Our target is a protein from Kosmotogaceae that contains a HipA N-terminal subdomain 1, and the sequence here may be just one domain of it. The site spans several strands, neighboring helices and loops, and the tail of the chain.

Target sequence: MRKAVLYYRAEPDRKIPIGFLVFDGKHYSFEYDETALKNSETSSLIDILPFSRQTVTYSNKLFPFFSRRLPDKKRRDYHTILDRFGIRNNAELELLFVNNGRLPTDNFEITEIR

Starting antibody Fv: VH: DVQLQESGPSLVKPSQTLSLTCSVTGDSVTNGPWSWIRKFPGNRLEYMGYVFGKRMRDYNPSLKSRISITRDTSKNQYYLDLNSVTTEDTATYYCANNNDDYWGQGTLVTVSA VL: DIVLTQSPATLSVTPGNSVSLSCRASQSIIFRVHWYQQKSHESPRLLIKYALILESGIPSRFRGRGRGTRFRLSINSVETEDFGMYFCQQSNSYPLTFGGGTKLEIK

Computed backbone of the complex, before any changes:
Amino acid sequence: MRKAVLYYRAEPDRKIPIGFLVFDGKHYSFEYDETALKNSETSSLIDILPFSRQTVTYSNKLFPFFSRRLPDKKRRDYHTILDRFGIRNNAELELLFVNNGRLPTDNFEITEIR
Amino acid sequence: DVQLQESGPSLVKPSQTLSLTCSVTGDSVTNGPWSWIRKFPGNRLEYMGYVFGKRMRDYNPSLKSRISITRDTSKNQYYLDLNSVTTEDTATYYCANNNDDYWGQGTLVTVSA
Amino acid sequence: DIVLTQSPATLSVTPGNSVSLSCRASQSIIFRVHWYQQKSHESPRLLIKYALILESGIPSRFRGRGRGTRFRLSINSVETEDFGMYFCQQSNSYPLTFGGGTKLEIK
């Protein structure tokens, strides 16, 4: 079972937990952190995210919110990245975690619980 | 600057409950994960478990139902309760967020009659 | 549980020489190993995560390598502040486990 935290970087040195991504070997699940649901700073941010506020969201595939953070498979350096870390199959979670799922266009970060 | 500090008894009798507190400053205990890790005599480390949010807990199965890790957001603290201790639970106990590499200084707890 | 076997248990070295510490996993953990240093009377400190990634503020003389079941931590030109215990830790599966450690000591 793999577990990770979705954070929002409210400031360069301050991150706020938003929710939890879990993979049990077959299914992905996402659930918001209860504190984030009640926090005025993060509650409006949550309103624009594609996950249910009331229940755990399940999927057989990595949610698009997370998978869009992965390098494009058409990039020239895609296979170099895989080779650097020895990734052969089921690359999505491994690629997501090694760079914390960061995008230059938003302030989200994903950190595996290790 | 994030700082973690363990507090609690240094001596506990067998069959009692070991209760430790970790006080967190410079970050909110609502952030996480917040772990307990212990170091036995002979330098063996054991990951005991963590608390994160209302429902995220994973405990080392070797500790089974003896362990509970909880938090108090109003005090910005989290806790270890380890029931039915024996002399084999003698160790230095660390509170930590080992993901972000924040550790307390450790507290030695001796279990002895 | 995944067992991590570290060798040697103790490694004696003269400052300025280089060393390599071994961590072997009982099953494949791909690259999900992390290295910690613990000096006498101090808390553990993260050096390397995911086998290869050097933590911010850690000197470049530290280098991780390996994948699958065999991992190494190298220290180029050991300095006096490097002596102490070194632990590998795996995050491949629960429970999270540590290796038994390697003590790096002055020769």

Every structure and outcome we discuss is a prediction, and none comes from experiment. Binder residues carry HC or LC, for heavy or light chain, and are numbered sequentially along each chain; unprefixed residues are the target's. Each variant is built on the current lead and compared with it.

## Variant 1

We begin with LC S91R, at a serine resting against the target's Arg114. Predicted binding is weaker. The new arginine only grazes Arg114, and HC Asn99 loses a hydrogen bond to that residue. A bulky positive side chain probably makes a poor neighbor for another arginine.

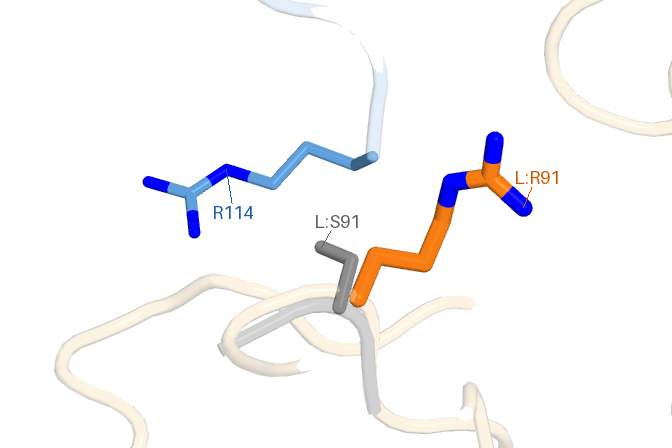
LC S91R near Arg114, with the old binder laid onto the new pose, the old side chain gray, the new orange and the target blue. Dashes in these pictures mark polar contacts in a single prediction; some don't hold up in repeat predictions, and the text doesn't count them.

## Variant 2

Next comes HC Y50S + LC I53F. The tyrosine lies against Ile113, while the isoleucine brushes Val98. The calculation strongly disfavors the pair. It yields no reliable pose, so we cannot trace the contacts or blame either swap.

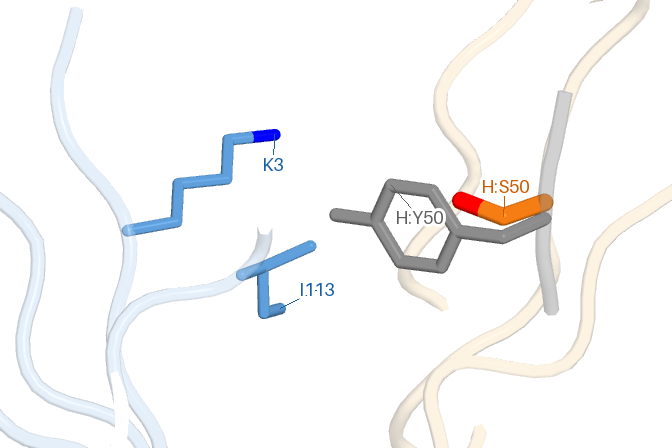
HC Y50S near Lys3 and Ile113, with the variant laid onto the earlier pose.

## Variant 3

HC G32S + P33I changes two neighbors in CDR-H1. The glycine's backbone hydrogen-bonds to Tyr7, and the proline sits against Ile113. The modelled interaction gets far weaker, again without a dependable pose. Both original residues have unusual backbone preferences, so the loop's shape may suffer.

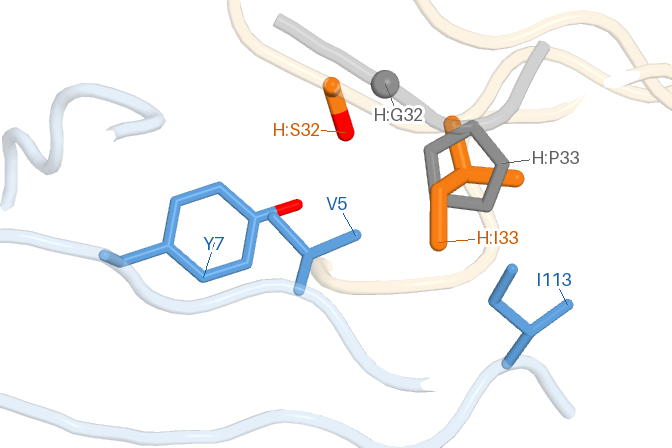
HC G32S + P33I with Val5, Tyr7 and Ile113.

## Variant 4

In CDR-H2, HC G53S replaces a glycine that just reaches Asp33. This swap is expected to help, and the variant becomes the current lead. Serine lightly touches both Phe20 and Asp33, a change too small to explain the gain clearly.

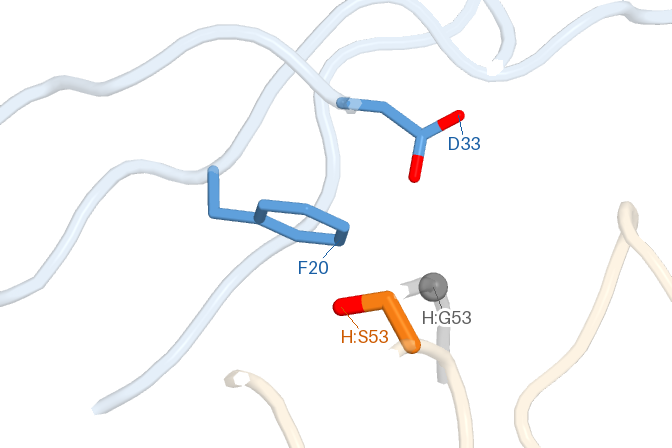
HC G53S beside Phe20 and Asp33.

## Variant 5

Now consider LC I30K + H34E. The isoleucine skims Phe85, Gly86 and Glu94, and the histidine leans on Arg114. Predicted binding is about the same, so we keep the current lead.

The glutamate forms a salt bridge with Arg114, while the lysine finds no steady partner. However, HC Asn99 loses hydrogen bonds to the target's backbone, and HC Asp100 loses its salt bridge to Lys15. Gains and losses may cancel.

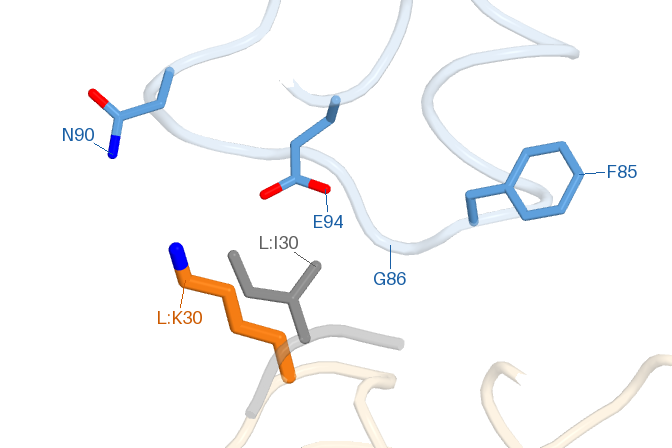
LC I30K with Phe85, Gly86, Asn90 and Glu94.

## Variant 6

HC T30R + LC Y94S replaces a threonine touching Thr35 and a CDR-L3 tyrosine with no consistent contact. The pair is expected to hurt badly. The arginine only skirts Pro17 and Thr35, and the serine remains unengaged. The HC Gly32 hydrogen bond to Tyr7 and the HC Asp58 salt bridge to Lys3 disappear, suggesting that the damage is indirect.

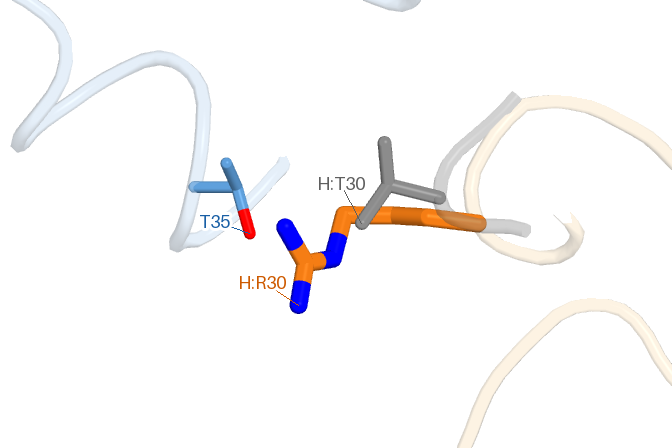
HC T30R next to Thr35.

## Variant 7

With LC S91P, we return to the serine beside Arg114. The modelled interaction gets weaker. Proline makes only glancing contact with Glu112 and Arg114. Since arginine also loosens the Arg114 contact, this spot may suit a small polar residue that leaves the backbone unconstrained.

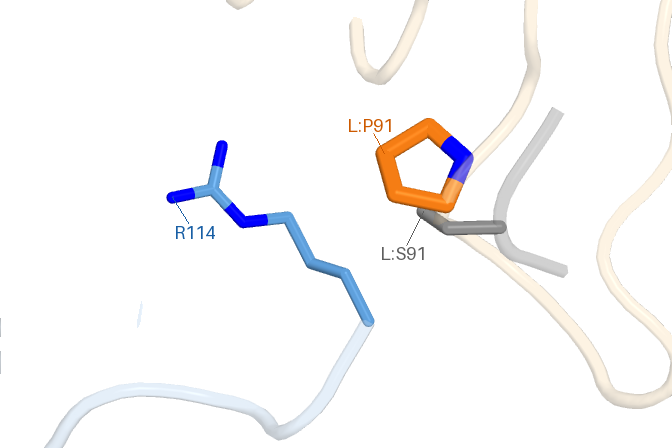
LC S91P next to Arg114.

## Variant 8

HC Y50F + LC F31I changes two aromatics: the tyrosine on Ile113, and a CDR-L1 phenylalanine against Phe85, Ile87, Glu94 and Val98. The calculation favors this variant, and both swaps carry forward.

HC Phe50 still meets Ile113, so that contact needs no hydroxyl. LC Ile31 retains only Glu94, but LC Tyr50 now reaches Phe97 and Val98, and HC Asn99 reaches Ile113. Trimming bulk may let neighbors settle closer, though we cannot divide the credit.

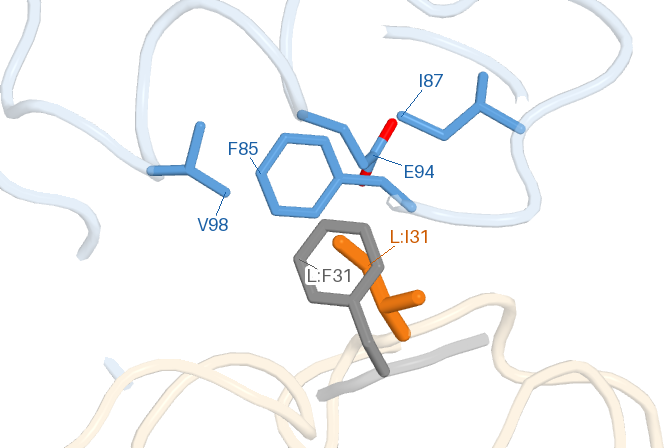
LC F31I among Phe85, Ile87, Glu94 and Val98.

## Variant 9

Take HC N98L + LC R32S. The asparagine, in CDR-H3, hydrogen-bonds to Arg114. The binder's arginine forms a salt bridge with Glu94 but also presses against the positive Arg2. Predicted binding is stronger, and this becomes the current lead.

Leucine keeps a backbone hydrogen bond to Arg114 and adds packing against it, while serine hydrogen-bonds to Arg2. Nearby, LC Ser91 gains a hydrogen bond to Glu112, and LC Ile53 settles onto Val98. Better packing and relief of charge repulsion are both plausible contributors.

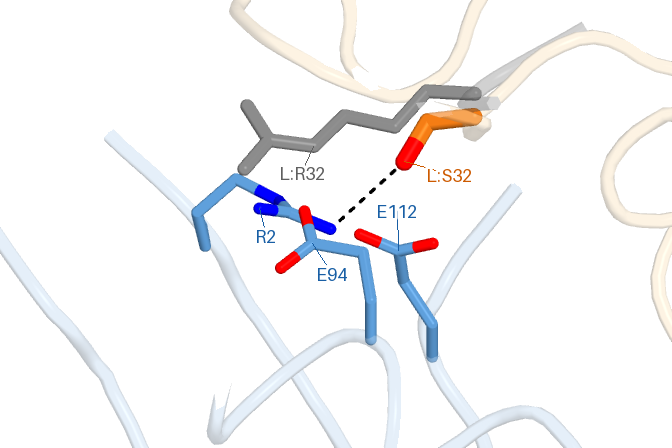
LC R32S with Arg2, Glu94 and Glu112.

## Variant 10

HC P33N changes only the proline on Ile113. The swap is disfavored by the calculation. Asparagine keeps that contact, yet HC Asn31 and HC Asn99 lose hydrogen bonds to Tyr7 and Arg114, respectively, and the Lys15 salt bridge goes. Proline's rigidity may hold the surrounding residues in position.

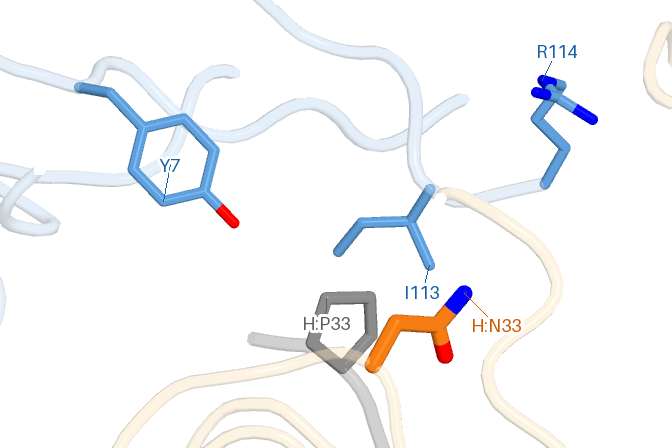
HC P33N with Tyr7, Ile113 and Arg114.

## Variant 11

HC P33Y + LC Y94R replaces the same proline and a tyrosine that by now touches Lys3 and hydrogen-bonds to the Ile113 backbone. Predicted binding is far weaker.

HC Tyr33 looks well connected, packing against Val5, Glu112 and Ile113 and hydrogen-bonding to the target's backbone. But LC Arg94 makes only faint contacts, and HC Asp58 loses its salt bridge to Lys3. Disruption around that lysine may outweigh what the new ring adds.

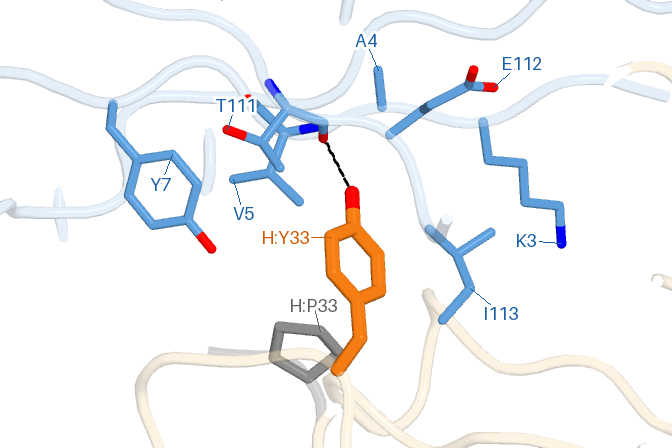
HC P33Y with surrounding residues including Val5, Thr111, Glu112 and Ile113.

## Variant 12

In HC P33I + D100N, the proline starts on Ile113 and the aspartate pairs with Lys15. Together, the swaps are expected to hurt considerably. Isoleucine contacts Val5 and Ile113, but the neutral asparagine has no stable partner, and HC Asn99 loses its hydrogen bonds to Arg114. Extra nonpolar contact apparently cannot replace those polar links.

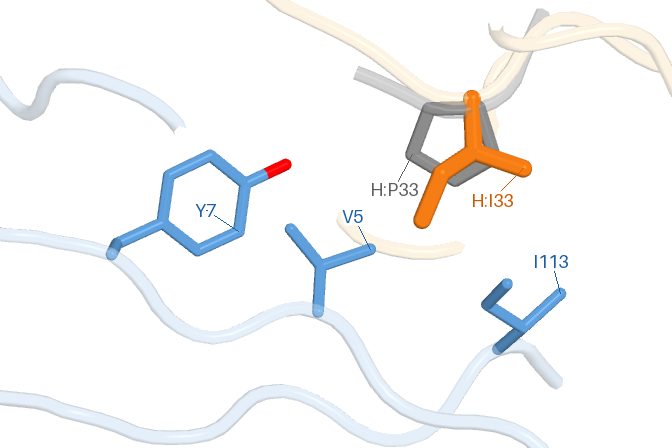
HC P33I beside Val5, Tyr7 and Ile113.

## Variant 13

HC F50N + LC I31T alters the ring on Ile113 and the isoleucine now lying against Ile87 and Glu94. Here the modelled interaction weakens. Asparagine scarcely reaches Ile113, HC Met56 loses that contact, and threonine shifts to Gly86. The smaller, more polar side chains probably cover the target's two isoleucines less well.

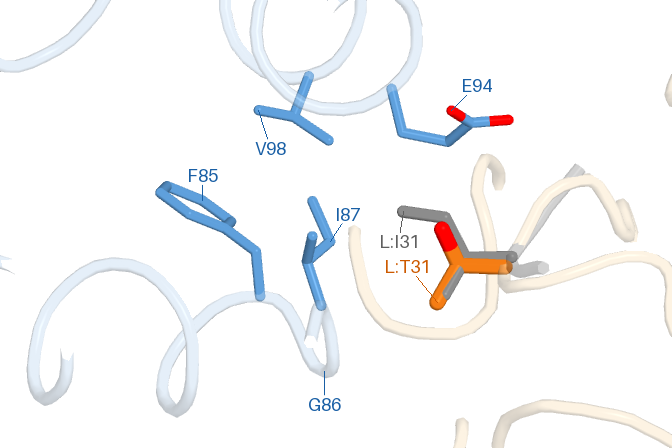
LC I31T with Phe85, Gly86, Ile87, Glu94 and Val98.

## Variant 14

HC S53R + LC I53E introduces two charges. The serine lightly touches Phe20 and Asp33, and the isoleucine rests on Val98. This variant is heavily disfavored by the calculation.

Arginine packs against Phe20 and gains a salt bridge to Asp33, whereas glutamate only brushes Phe85 and Val98. Placing a charge by that hydrophobic patch may be costly, although the arginine could also contribute.

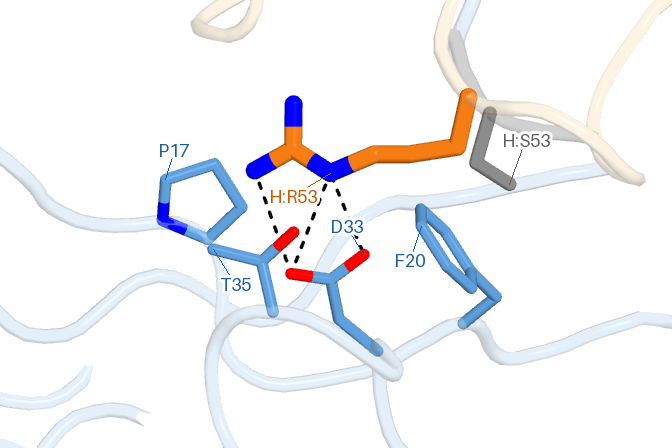
HC S53R with Pro17, Phe20, Asp33 and Thr35.

## Variant 15

HC G32E + LC S93Y replaces residues in marginal contact with Tyr7 and Met1, respectively. Predicted binding comes out weaker. Glutamate hydrogen-bonds to Tyr7, but the new tyrosine makes no lasting contact. The Lys15 salt bridge and the HC Met56 contact with Ile113 are lost, perhaps because the loops shift to fit larger side chains.

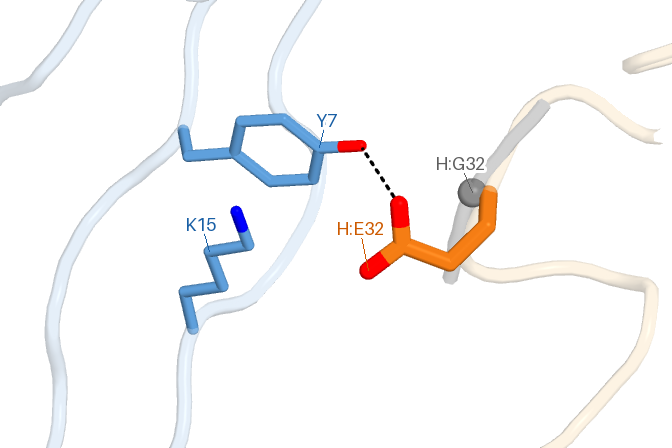
HC G32E near Tyr7 and Lys15.

## Variant 16

HC R55K exchanges an arginine that forms a salt bridge with Glu31. The modelled interaction is essentially unchanged, and the current lead stays. Lysine makes the same bridge, suggesting that charge matters more here than shape.

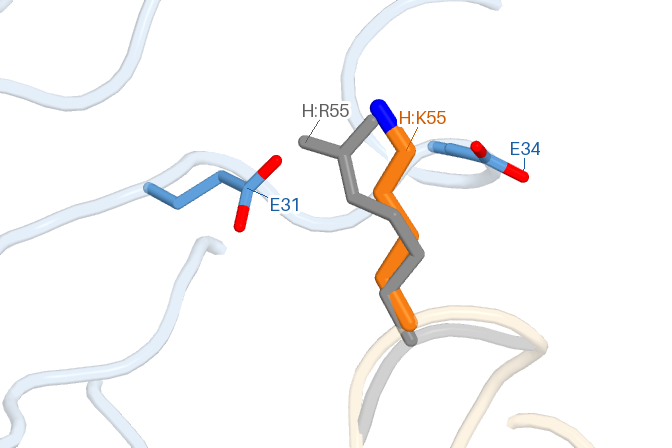
HC R55K beside Glu31 and Glu34.

## What this target wants

The best design is variant 9, carrying HC Y50F + G53S + N98L and LC F31I + R32S. Its predicted binding is far stronger than the starting design's, and its interface is modelled with confidence.

Final design: VH: DVQLQESGPSLVKPSQTLSLTCSVTGDSVTNGPWSWIRKFPGNRLEYMGFVFSKRMRDYNPSLKSRISITRDTSKNQYYLDLNSVTTEDTATYYCANLNDDYWGQGTLVTVSA VL: DIVLTQSPATLSVTPGNSVSLSCRASQSIIISVHWYQQKSHESPRLLIKYALILESGIPSRFRGRGRGTRFRLSINSVETEDFGMYFCQQSNSYPLTFGGGTKLEIK

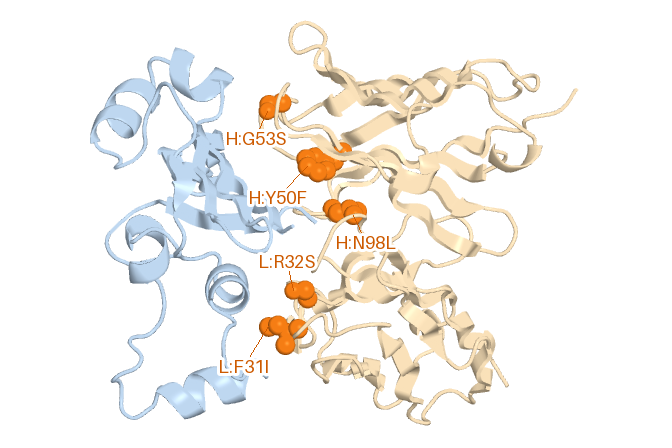
The final complex, with the target pale blue, the binder pale orange and side chains that differ from the start as orange spheres.

The predictions favor a binder that encloses the target's tail. Ile113 is met by nonpolar residues: rigid HC Pro33, aromatic HC Phe50 and HC Met56. Arg114 lies against HC Leu98, LC His34 and LC Leu96. Hydrogen bonds from HC Asn99, LC Tyr50, LC Tyr94 and the small LC Ser91 secure the stretch from Glu112 to Arg114.

Around that center, the favored designs match charges. HC Asp58 pairs with Lys3, HC Asp100 with Lys15, and either arginine or lysine at HC position 55 with Glu31, while neutral LC Ser32 faces Arg2. They also cover hydrophobic patches, with HC Phe52 on Val5, Tyr7, Pro17 and Phe20, and with LC Ile31, LC Tyr50, LC Leu52 and LC Ile53 across Phe85, Ile87, Phe97 and Val98. At HC position 53, serine is favored over glycine.

The calculations argue against replacing HC Pro33 or LC Ser91. With less certainty, because those swaps come in pairs, they also discourage removing the ring at HC position 50, enlarging HC Gly32, neutralizing HC Asp100 or putting a charge beside Val98. Above all, they favor preserving the existing network, since a new hydrogen bond or salt bridge often brings no predicted gain when established contacts are lost alongside it.